# Editing a nanobody against a Chitinophagaceae periplasmic heavy metal sensor

Target, a periplasmic heavy metal sensor from Chitinophagaceae (possibly one domain of it): MGFFQKLLGGNKGGGKMADLLQTLITDLNLDQNQVAKLKEAFQSFKQQRQSIKSTGGDRSQIQQARAQMTQQMMGFLNDQQKQIFAANAAKYDGILHQE

Starting nanobody, numbered sequentially along the chain: QVQLQESGGGLVQAGGSLRLSCAASGNTKIIGSMGWYRQAPGKEREFVAGILGQYTSYADSVKGRFTISRDNAKNTVYLQMNSLKPEDTAVYYCAAWSSRSHKEYWGQGTQVTVSS

Predicted starting complex, target first:
């Protein structure tokens, strides 16, 4: 537990988001710059989710925030990585469903 | 069941170099990330470097001097340590993390001693 959190730079990366982060880094063979951008997308999603929950928002708004995170990712993935992501979308959605 | 075996430690003069190796064996398919921690006498174990895929991360105290790399075909991770300082003296531990089993795996450690 401690080793992986130190590798990714933070103790707030636990749980399902940390599992997804590790899975995407491995599946897509992300480079240093892409990992930094992925962490930014995850943090933006976490902040949006917290804001939606604190204002009484619903699951539809959470799903829209997840879609925005996916759109951010498409901005820094190459064509091969996008194809791998699309082929495994059900796996990635499954990791996030309990958020 | 994963076993980690470190090698390459020893005595070296300040300014010198060492290369540590850590070979993983057993059910290595469950290993996601690997890396290194170190523990000096009277201090807590501290993170040194880690690798996942091609992504690497380093403690600030070793950036620019240490390089982690891996050979996936051999399930082996390396730590190239350059410009060694006496404060790098420690037992260096190889570590691996499996998200599948939710377990950390640790080697036995290898001593690195840097003389001034």
């Amino acid at each position: 537990m401690g080793f992986f959190q130190k590798l990714l730079g933070g103790n707030k990366g636990g749980g399902k988001m940390a599992d997804l982060l590790q899975t995407l880094i491995t599946d897509l063979n992300l480079d240093q710059n892409q990992v930094a951008k992925l962490k930014e997308a995850f943090q933006s999603f976490k902040q949006q989710r917290q804001s939606i929950k604190s204002t009484g928002g619903d699951r539809s708004q959470i799903q829209q925030a997840r879609a925005q995170m996916t759109q951010q990712m498409m901005g820094f993935l190459n064509d091969q990585q996008k194809q791998i992501f699309a082929a495994n979308a059900a796996k990635y959605d499954g990791i996030l469903h309990q958020e | 069941q994963v076993q980690l075996q470190e090698s390459g430690g020893g005595l070296v003069q300040a300014g010198g170099s060492l290369r540590l190796s850590c070979a993983a064996s057993g059910n290595t398919k469950i290993i996601g990330s690997m890396g290194w921690y170190r523990q000096a006498p009277g201090k807590e174990r501290e993170f040194v470097a880690g690798i996942l895929g091609q992504y690497t991360s380093y403690a600030d105290s070793v950036k620019g001097r240490f390089t982690i790399s891996r050979d996936n075909a051999k399930n082996t991770v390396y730590l190239q340590m350059n410009s060694l300082k006496p404060e790098d003296t420690a037992v260096y531990y190889c570590a691996a993390w499996s998200s599948r089993s939710h377990k950390e795996y640790w080697g036995q450690g290898t001593q690195v001693t840097v003389s001034s």

All structures and binding effects here are computed, and none has been checked by experiment.

## 1. Ser33Ala

The binder's Ser33, in CDR1, only grazed the target's Phe3, Phe4, Leu7 and Gln22. With Ser33Ala, predicted binding rose, and this variant became the template for further edits. Ala33 settled against Phe3, probably because a methyl group suits that greasy patch better than a hydroxyl.

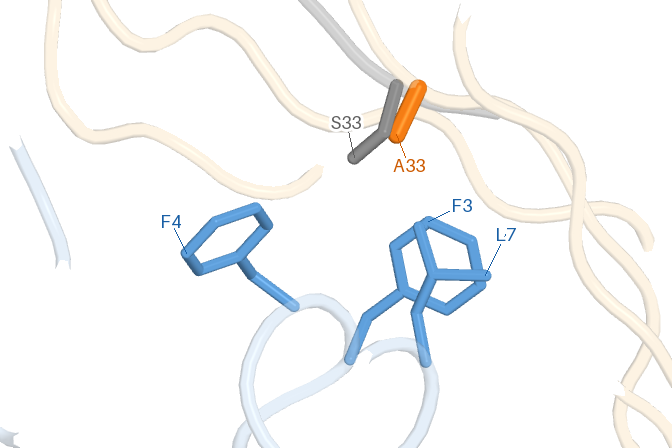
Ser33Ala beside the target's Phe3, Phe4 and Leu7, with the old side chain gray, the new one orange and target residues blue. Dashes in these pictures mark polar contacts in a single prediction; the text follows the consensus of the predictions, so the two can differ.

## 2. Tyr55Arg and Glu104Ser

The binder's Tyr55 (CDR2) lay against the target's Leu7, Leu8, Gln32 and Val35 and hydrogen-bonded to Lys39. Its Glu104 (CDR3) touched target Phe3 and hydrogen-bonded to that backbone. The predicted verdict on the pair was strongly destabilizing, so the template stayed. No reliable binding pose emerged. Arginine may fit poorly among nonpolar residues near a lysine, and serine may be too short to reach Phe3, but these effects could not be separated.

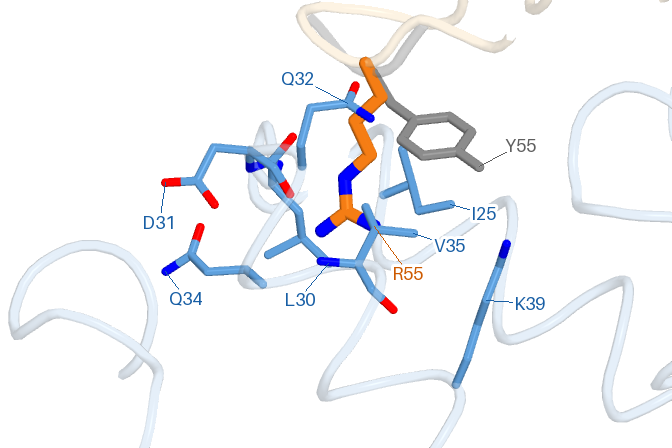
Tyr55Arg laid onto the template's pose, near target Ile25, Gln32, Val35 and Lys39.

## 3. Tyr55Ser and Ser99Leu

This variant shrank the binder's Tyr55 and replaced CDR3's Ser99, which hydrogen-bonded to target Gln22. Together, the edits impaired modelled binding and were dropped. Ser55 kept only target Gln32, while Leu99 touched Gln22 and Thr26. The pose shifted, making new contacts elsewhere but losing the binder's Phe47 and Ser57 contacts with target Leu7, along with Glu104's hydrogen bond. Lost nonpolar contact at 55 plausibly contributed.

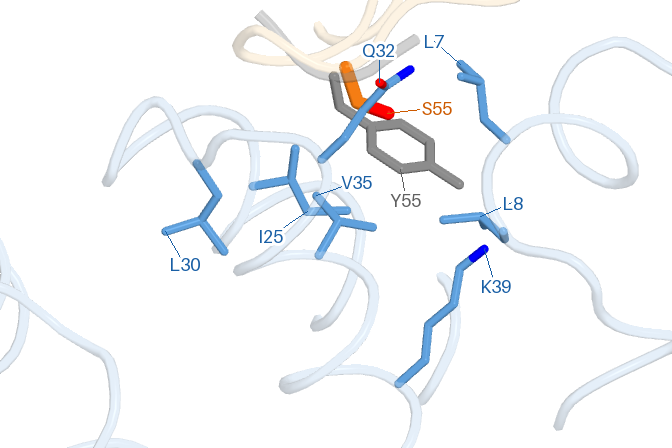
Tyr55Ser with target Leu7, Leu8, Gln32, Val35 and Lys39.

## 4. Gly50Trp and Tyr55Leu

Take Gly50Trp with Tyr55Leu. The binder's Gly50, in CDR2, sat at the fringe of the target's Phe3 and Leu7, while Tyr55 reached across to Val35. The pair badly hurt predicted binding and was discarded. The complex could not be placed with confidence. Tryptophan may overfill the space above glycine, though leucine could share the blame.

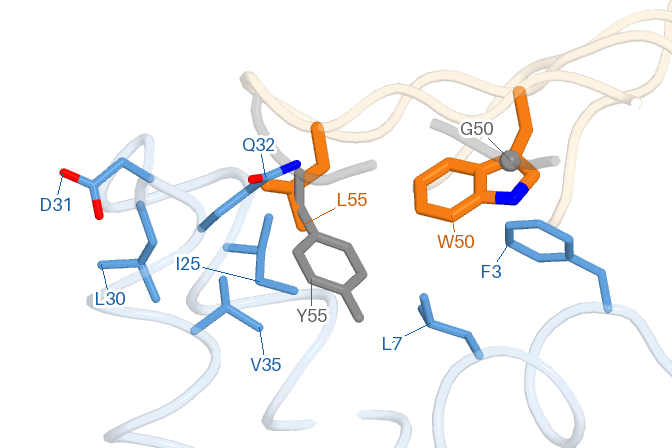
Gly50Trp and Tyr55Leu near target Phe3, Leu7, Ile25 and Val35.

## 5. Trp97Arg and Glu104Gln

In the binder's CDR3, Trp97 rested on the target's Phe3 and Phe4 and hydrogen-bonded to Gln22, while Glu104 held the Phe3 backbone. In this variant, predicted recognition was about the same, and the template was kept. Arg97 still touched Phe4, Gln104 only brushed Gly2 and Phe3, and the binder's Ser99 lost its bond to Gln22. These losses do not explain the unchanged result.

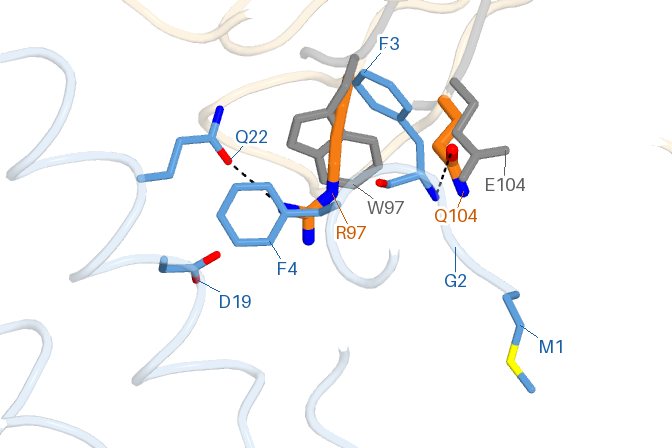
Trp97Arg and Glu104Gln with target Gly2, Phe3, Phe4, Asp19 and Gln22.

## 6. Gln54Asn

The binder's Gln54, in CDR2, ran along the target loop of Asn29, Leu30 and Asp31, hydrogen-bonding to the Asn29 backbone. The call for Gln54Asn was that predicted binding went down, so glutamine stayed. Asn54 made a hydrogen bond to Asn29 but lost the broader contact. Being one methylene shorter, it probably could not span the loop.

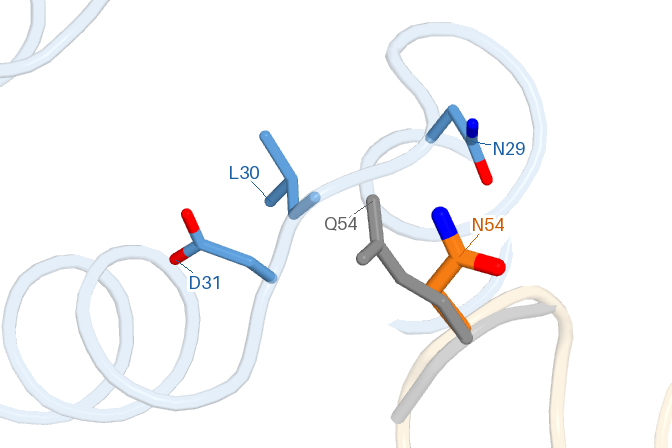
Gln54Asn beside target Asn29, Leu30 and Asp31.

## 7. Ile51Thr and Leu52Phe

In CDR2, the binder's Ile51 hardly reached target Leu7, whereas Leu52 nestled against Phe4, Gln22 and Ile25. With Ile51Thr and Leu52Phe, modelled binding dropped sharply, and neither was kept. There was no dependable pose to inspect. A rigid ring might crowd the target helix, or threonine might weaken the loop's support.

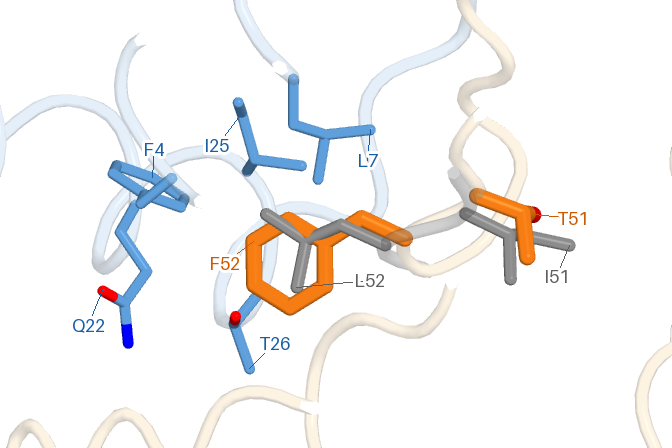
Ile51Thr and Leu52Phe near target Phe4, Leu7, Gln22 and Ile25.

## 8. Ala33Arg

This edit put a long, charged side chain where the binder's Ala33 met target Phe3. The predicted verdict was severely destabilizing, and alanine stayed. The variant found no convincing pose, suggesting that this snug, nonpolar spot cannot take arginine's bulk and charge.

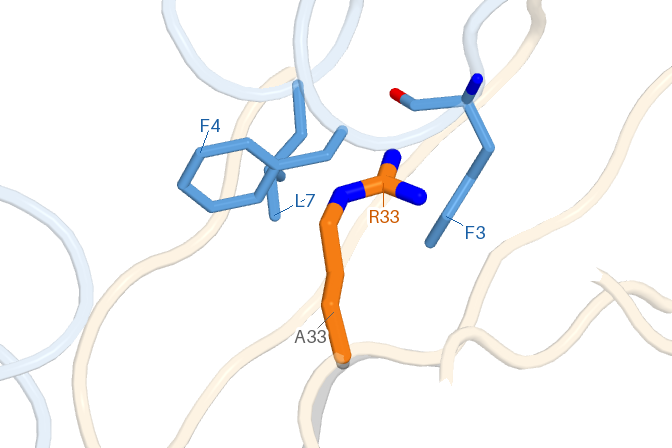
Ala33Arg laid onto the template's pose, by target Phe3, Phe4 and Leu7.

## 9. Ile51Leu

Here the binder's Ile51, marginally in touch with target Leu7, became its isomer. Introduced alone, Ile51Leu had essentially no effect on predicted binding and was not carried forward. Leu51 remained peripheral, although neighboring Leu52 picked up target Thr26. Either hydrophobic side chain seems adequate here.

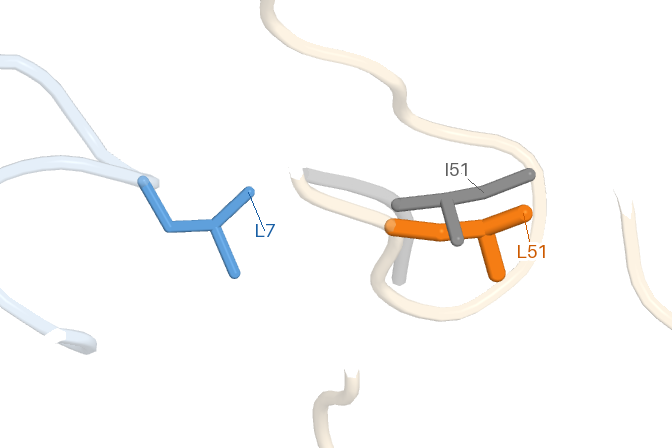
Ile51Leu beside target Leu7.

## 10. Gly50Gln and Glu104Gln

Consider Gly50Gln with Glu104Gln. The binder's Gly50 skirted the target's Phe3 and Leu7, and Glu104 bonded to the Phe3 backbone. The combination greatly hurt computed binding, leaving the template unchanged. No trustworthy pose was found. Since Gln104 was tolerated in variant 5, albeit with another partner edit, crowding at position 50 is the likelier cause.

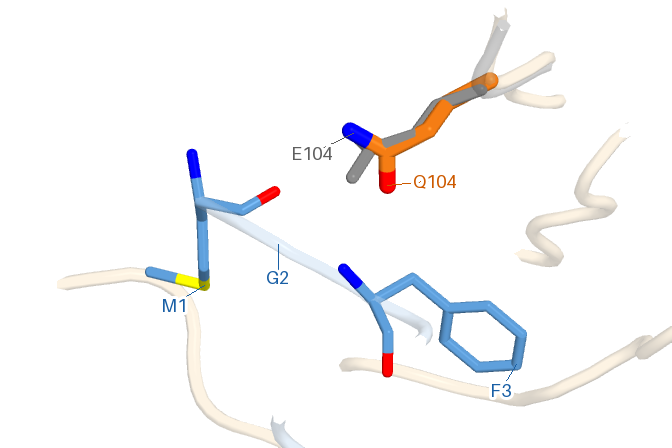
Glu104Gln laid onto the template's pose, near target Met1, Gly2 and Phe3.

## 11. Ala33Gln and Gly35His

Both edits enlarged binder CDR1 residues near target Phe3, which Ala33 contacted and Gly35 just skimmed. In this variant, predicted recognition was far poorer, and it was set aside. Its placement on the target was uncertain. Either larger, polar side chain could have taken up room that Phe3 needs.

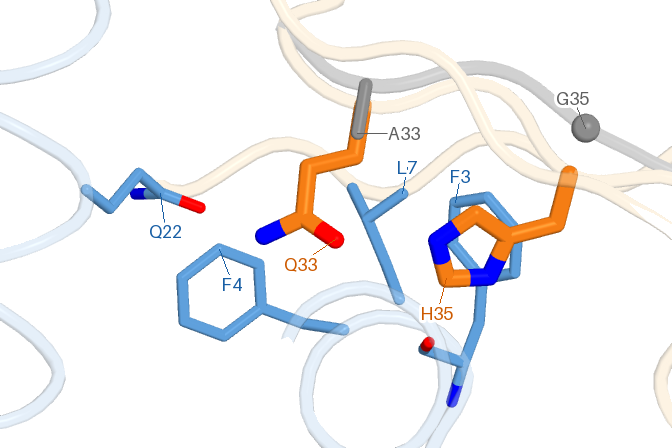
Ala33Gln and Gly35His laid onto the template's pose, by target Phe3, Phe4, Leu7 and Gln22.

## 12. Ala33Asp

This edit placed a short acid at the binder's Ala33, against target Phe3. The call was that predicted binding went down, so alanine remained. Asp33 still touched Phe3 and added a hydrogen bond to its backbone. The binder's Tyr55 and Trp97 also gained contacts, but its framework Tyr37 lost target Phe3, and Phe47 lost Lys6 and Leu7. The new bond probably could not pay for those losses and for burying a charge.

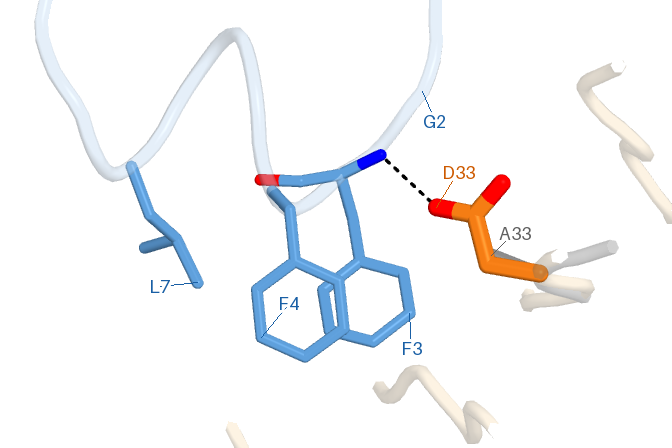
Ala33Asp with target Gly2, Phe3, Phe4 and Leu7.

## 13. Tyr55His

The binder's Tyr55 still bridged the target's Leu7, Leu8, Gln32, Val35 and Lys39. With Tyr55His alone, modelled binding fell steeply, and the edit was rejected. No credible pose remained. A ring alone was evidently not enough, and histidine may be too polar for this largely hydrophobic surface.

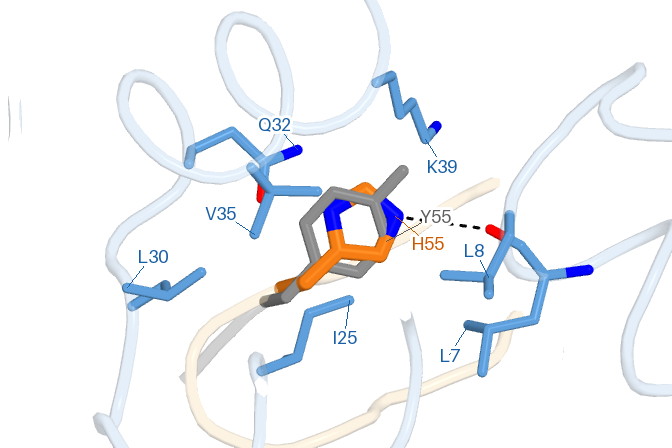
Tyr55His among target Leu7, Leu8, Gln32, Val35 and Lys39.

## 14. Trp97Arg and His102Arg

The binder's Trp97 contacted the target's Phe3, Phe4 and Gln22, while His102, also in CDR3, barely reached Asp19. The predicted verdict on the two arginines was stabilizing, and this became the template.

Both formed salt bridges with target Asp19. Arg97 retained Phe4 and the Gln22 hydrogen bond, and Arg102 touched Gly15. The binder's Glu104 gained a bond to the target's Phe4 backbone, while Ser99 lost its own to Gln22. Charge pairing likely drove the gain. Arg97 had made no such bridge in variant 5, so it cannot take the credit alone.

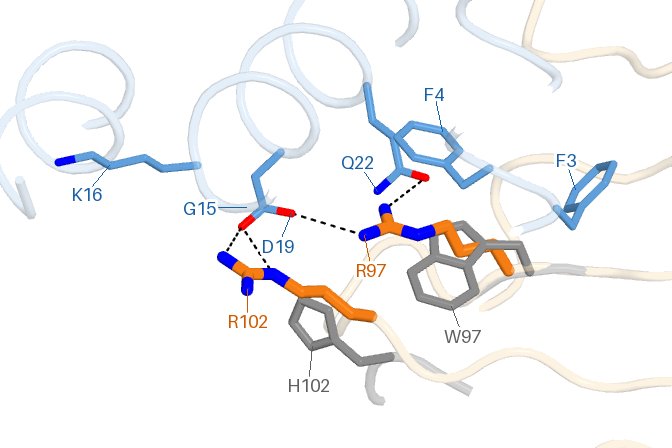
Trp97Arg and His102Arg with target Phe4, Gly15, Asp19 and Gln22.

## 15. Glu104Trp

The binder's Glu104 now touched the target's Gly2 and Phe3 and hydrogen-bonded to the backbone of Phe3 and Phe4. Introducing tryptophan impaired predicted binding, so glutamate stayed. Trp104 made no lasting target contact. The pose shifted, separating the binder's Tyr37 from target Phe3, and its Phe47 and Tyr55 from their Leu7 interactions. Because glutamine had been tolerated, bulk may matter more here than the lost charge.

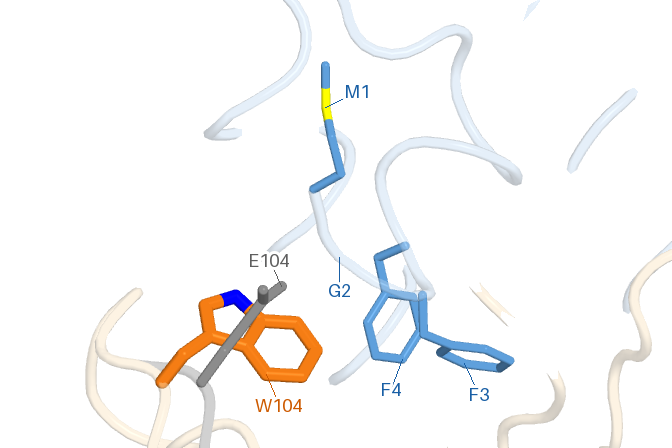
Glu104Trp near target Met1, Gly2, Phe3 and Phe4.

## 16. Gly53Arg and Gln54Arg

Now take two neighbors in the binder's CDR2: Gly53 scarcely met target Asn29, and Gln54 lay along Asn29, Leu30 and Asp31. Changing both to arginine helped predicted binding, giving a new template.

Arg53 reached the target's Thr26 and Asn29 and hydrogen-bonded to the Thr26 backbone. Arg54 preserved glutamine's contacts, with no salt bridge to Asp31. The binder's Tyr55 gained target Ile25, although Ala33 lost Phe3 and Glu104 lost its Phe4 bond. Long hydrogen-bond donors seem to suit this helix end and loop, but neither edit was tried alone.

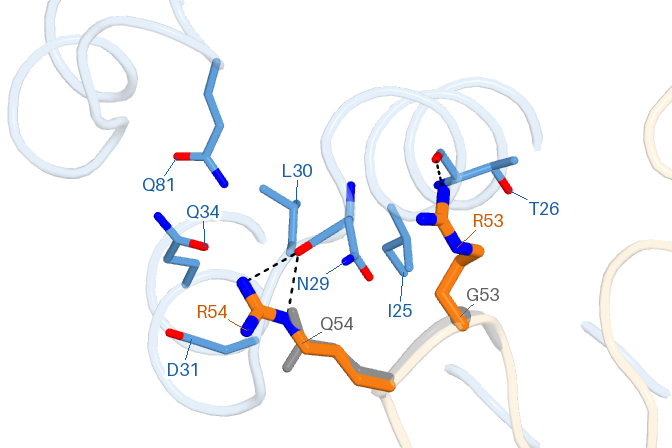
Gly53Arg and Gln54Arg with target Ile25, Thr26, Asn29, Leu30 and Asp31.

## 17. Ala33Met and Tyr55Arg

The binder's Ala33 now sat against target Phe4, while Tyr55 contacted Leu7, Ile25, Gln32 and Val35 and bonded to Lys39. In this variant, predicted recognition was much poorer, and the template stood. No pose could be assigned reliably. Methionine may be too large and arginine too polar, consistent with earlier variants at both positions.

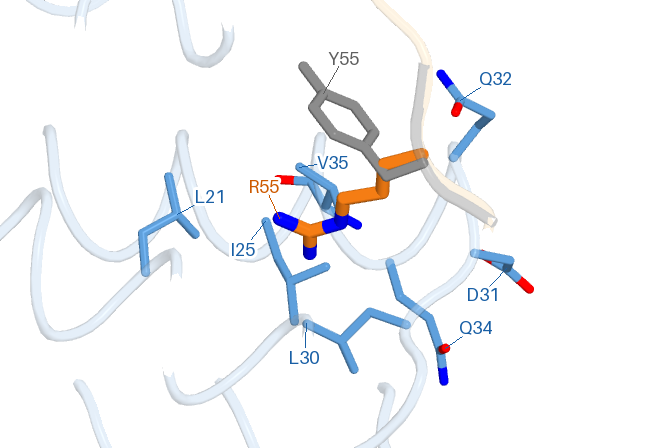
Tyr55Arg laid onto the template's pose, near target Leu21, Ile25, Gln32 and Val35.

## 18. Tyr55Val

This edit put a compact, branched side chain in place of the binder's Tyr55, which spanned the target's Leu7, Ile25, Gln32, Val35 and Lys39. The call was that predicted binding went up, and valine was kept.

Val55 touched only the target's Ile25 and Val35. The binder's Ala33 gained a backbone hydrogen bond to Gln22, and its Tyr37 and Phe47 engaged Phe4, while Phe47 lost Leu7 and Arg97 lost its Gln22 bond. Valine may have preserved nonpolar contact while letting the interface resettle. Leucine had fared badly, but alongside Gly50Trp and on an earlier template.

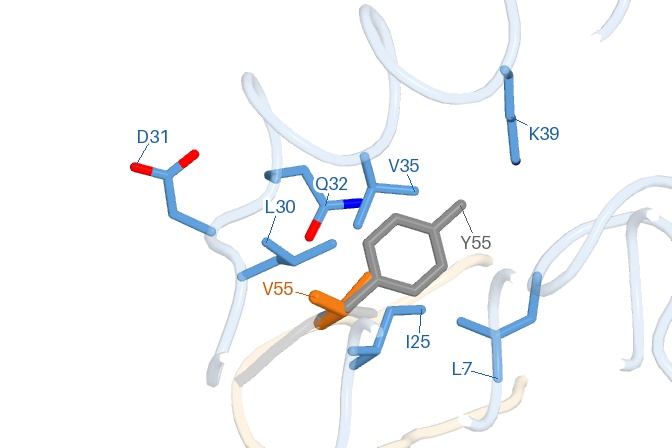
Tyr55Val with target Leu7, Ile25, Gln32, Val35 and Lys39.

## What this target wants from a binder

Variant 18 was the best overall, with a confidently modelled interface and far better predicted binding than the start. It carried Ser33Ala, Gly53Arg, Gln54Arg, Tyr55Val, Trp97Arg and His102Arg.

Final sequence: QVQLQESGGGLVQAGGSLRLSCAASGNTKIIGAMGWYRQAPGKEREFVAGILRRVTSYADSVKGRFTISRDNAKNTVYLQMNSLKPEDTAVYYCAARSSRSRKEYWGQGTQVTVSS

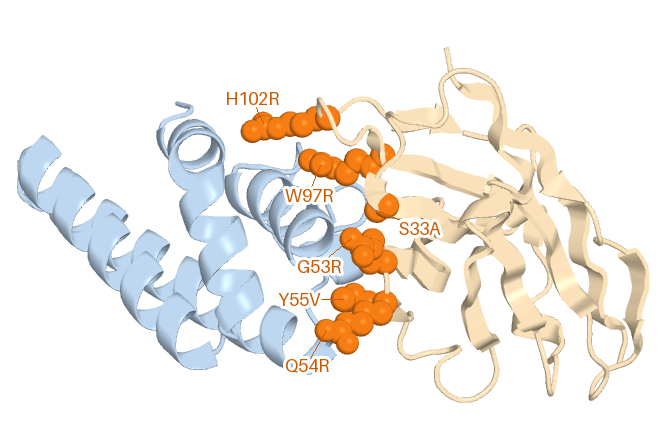
The final complex, with the target pale blue, the binder pale orange and side chains that differ from the start as orange spheres.

The predictions favor a roomy, nonpolar seat for the target's Phe3 and Phe4, formed by the binder's Ala33, Tyr37, Phe47, Ala95 and Trp106, with Glu104 at its edge. Alanine did best at binder position 33, and positions 35 and 50 are safest as glycine, although they were only changed alongside other edits.

Around that seat, the predictions favor arginines at binder positions 97 and 102 to pair with target Asp19, and long hydrogen-bond donors at 53 and 54 for the backbone from target Thr26 to Leu30. The target's Ile25 and Val35 are best met by hydrophobic side chains, here the binder's Leu52 and Val55.

The things to avoid in the binder, on these predictions, are bulk or charge at 33, a shortened side chain at 54, polar or charged replacements at 55, and tryptophan at 104.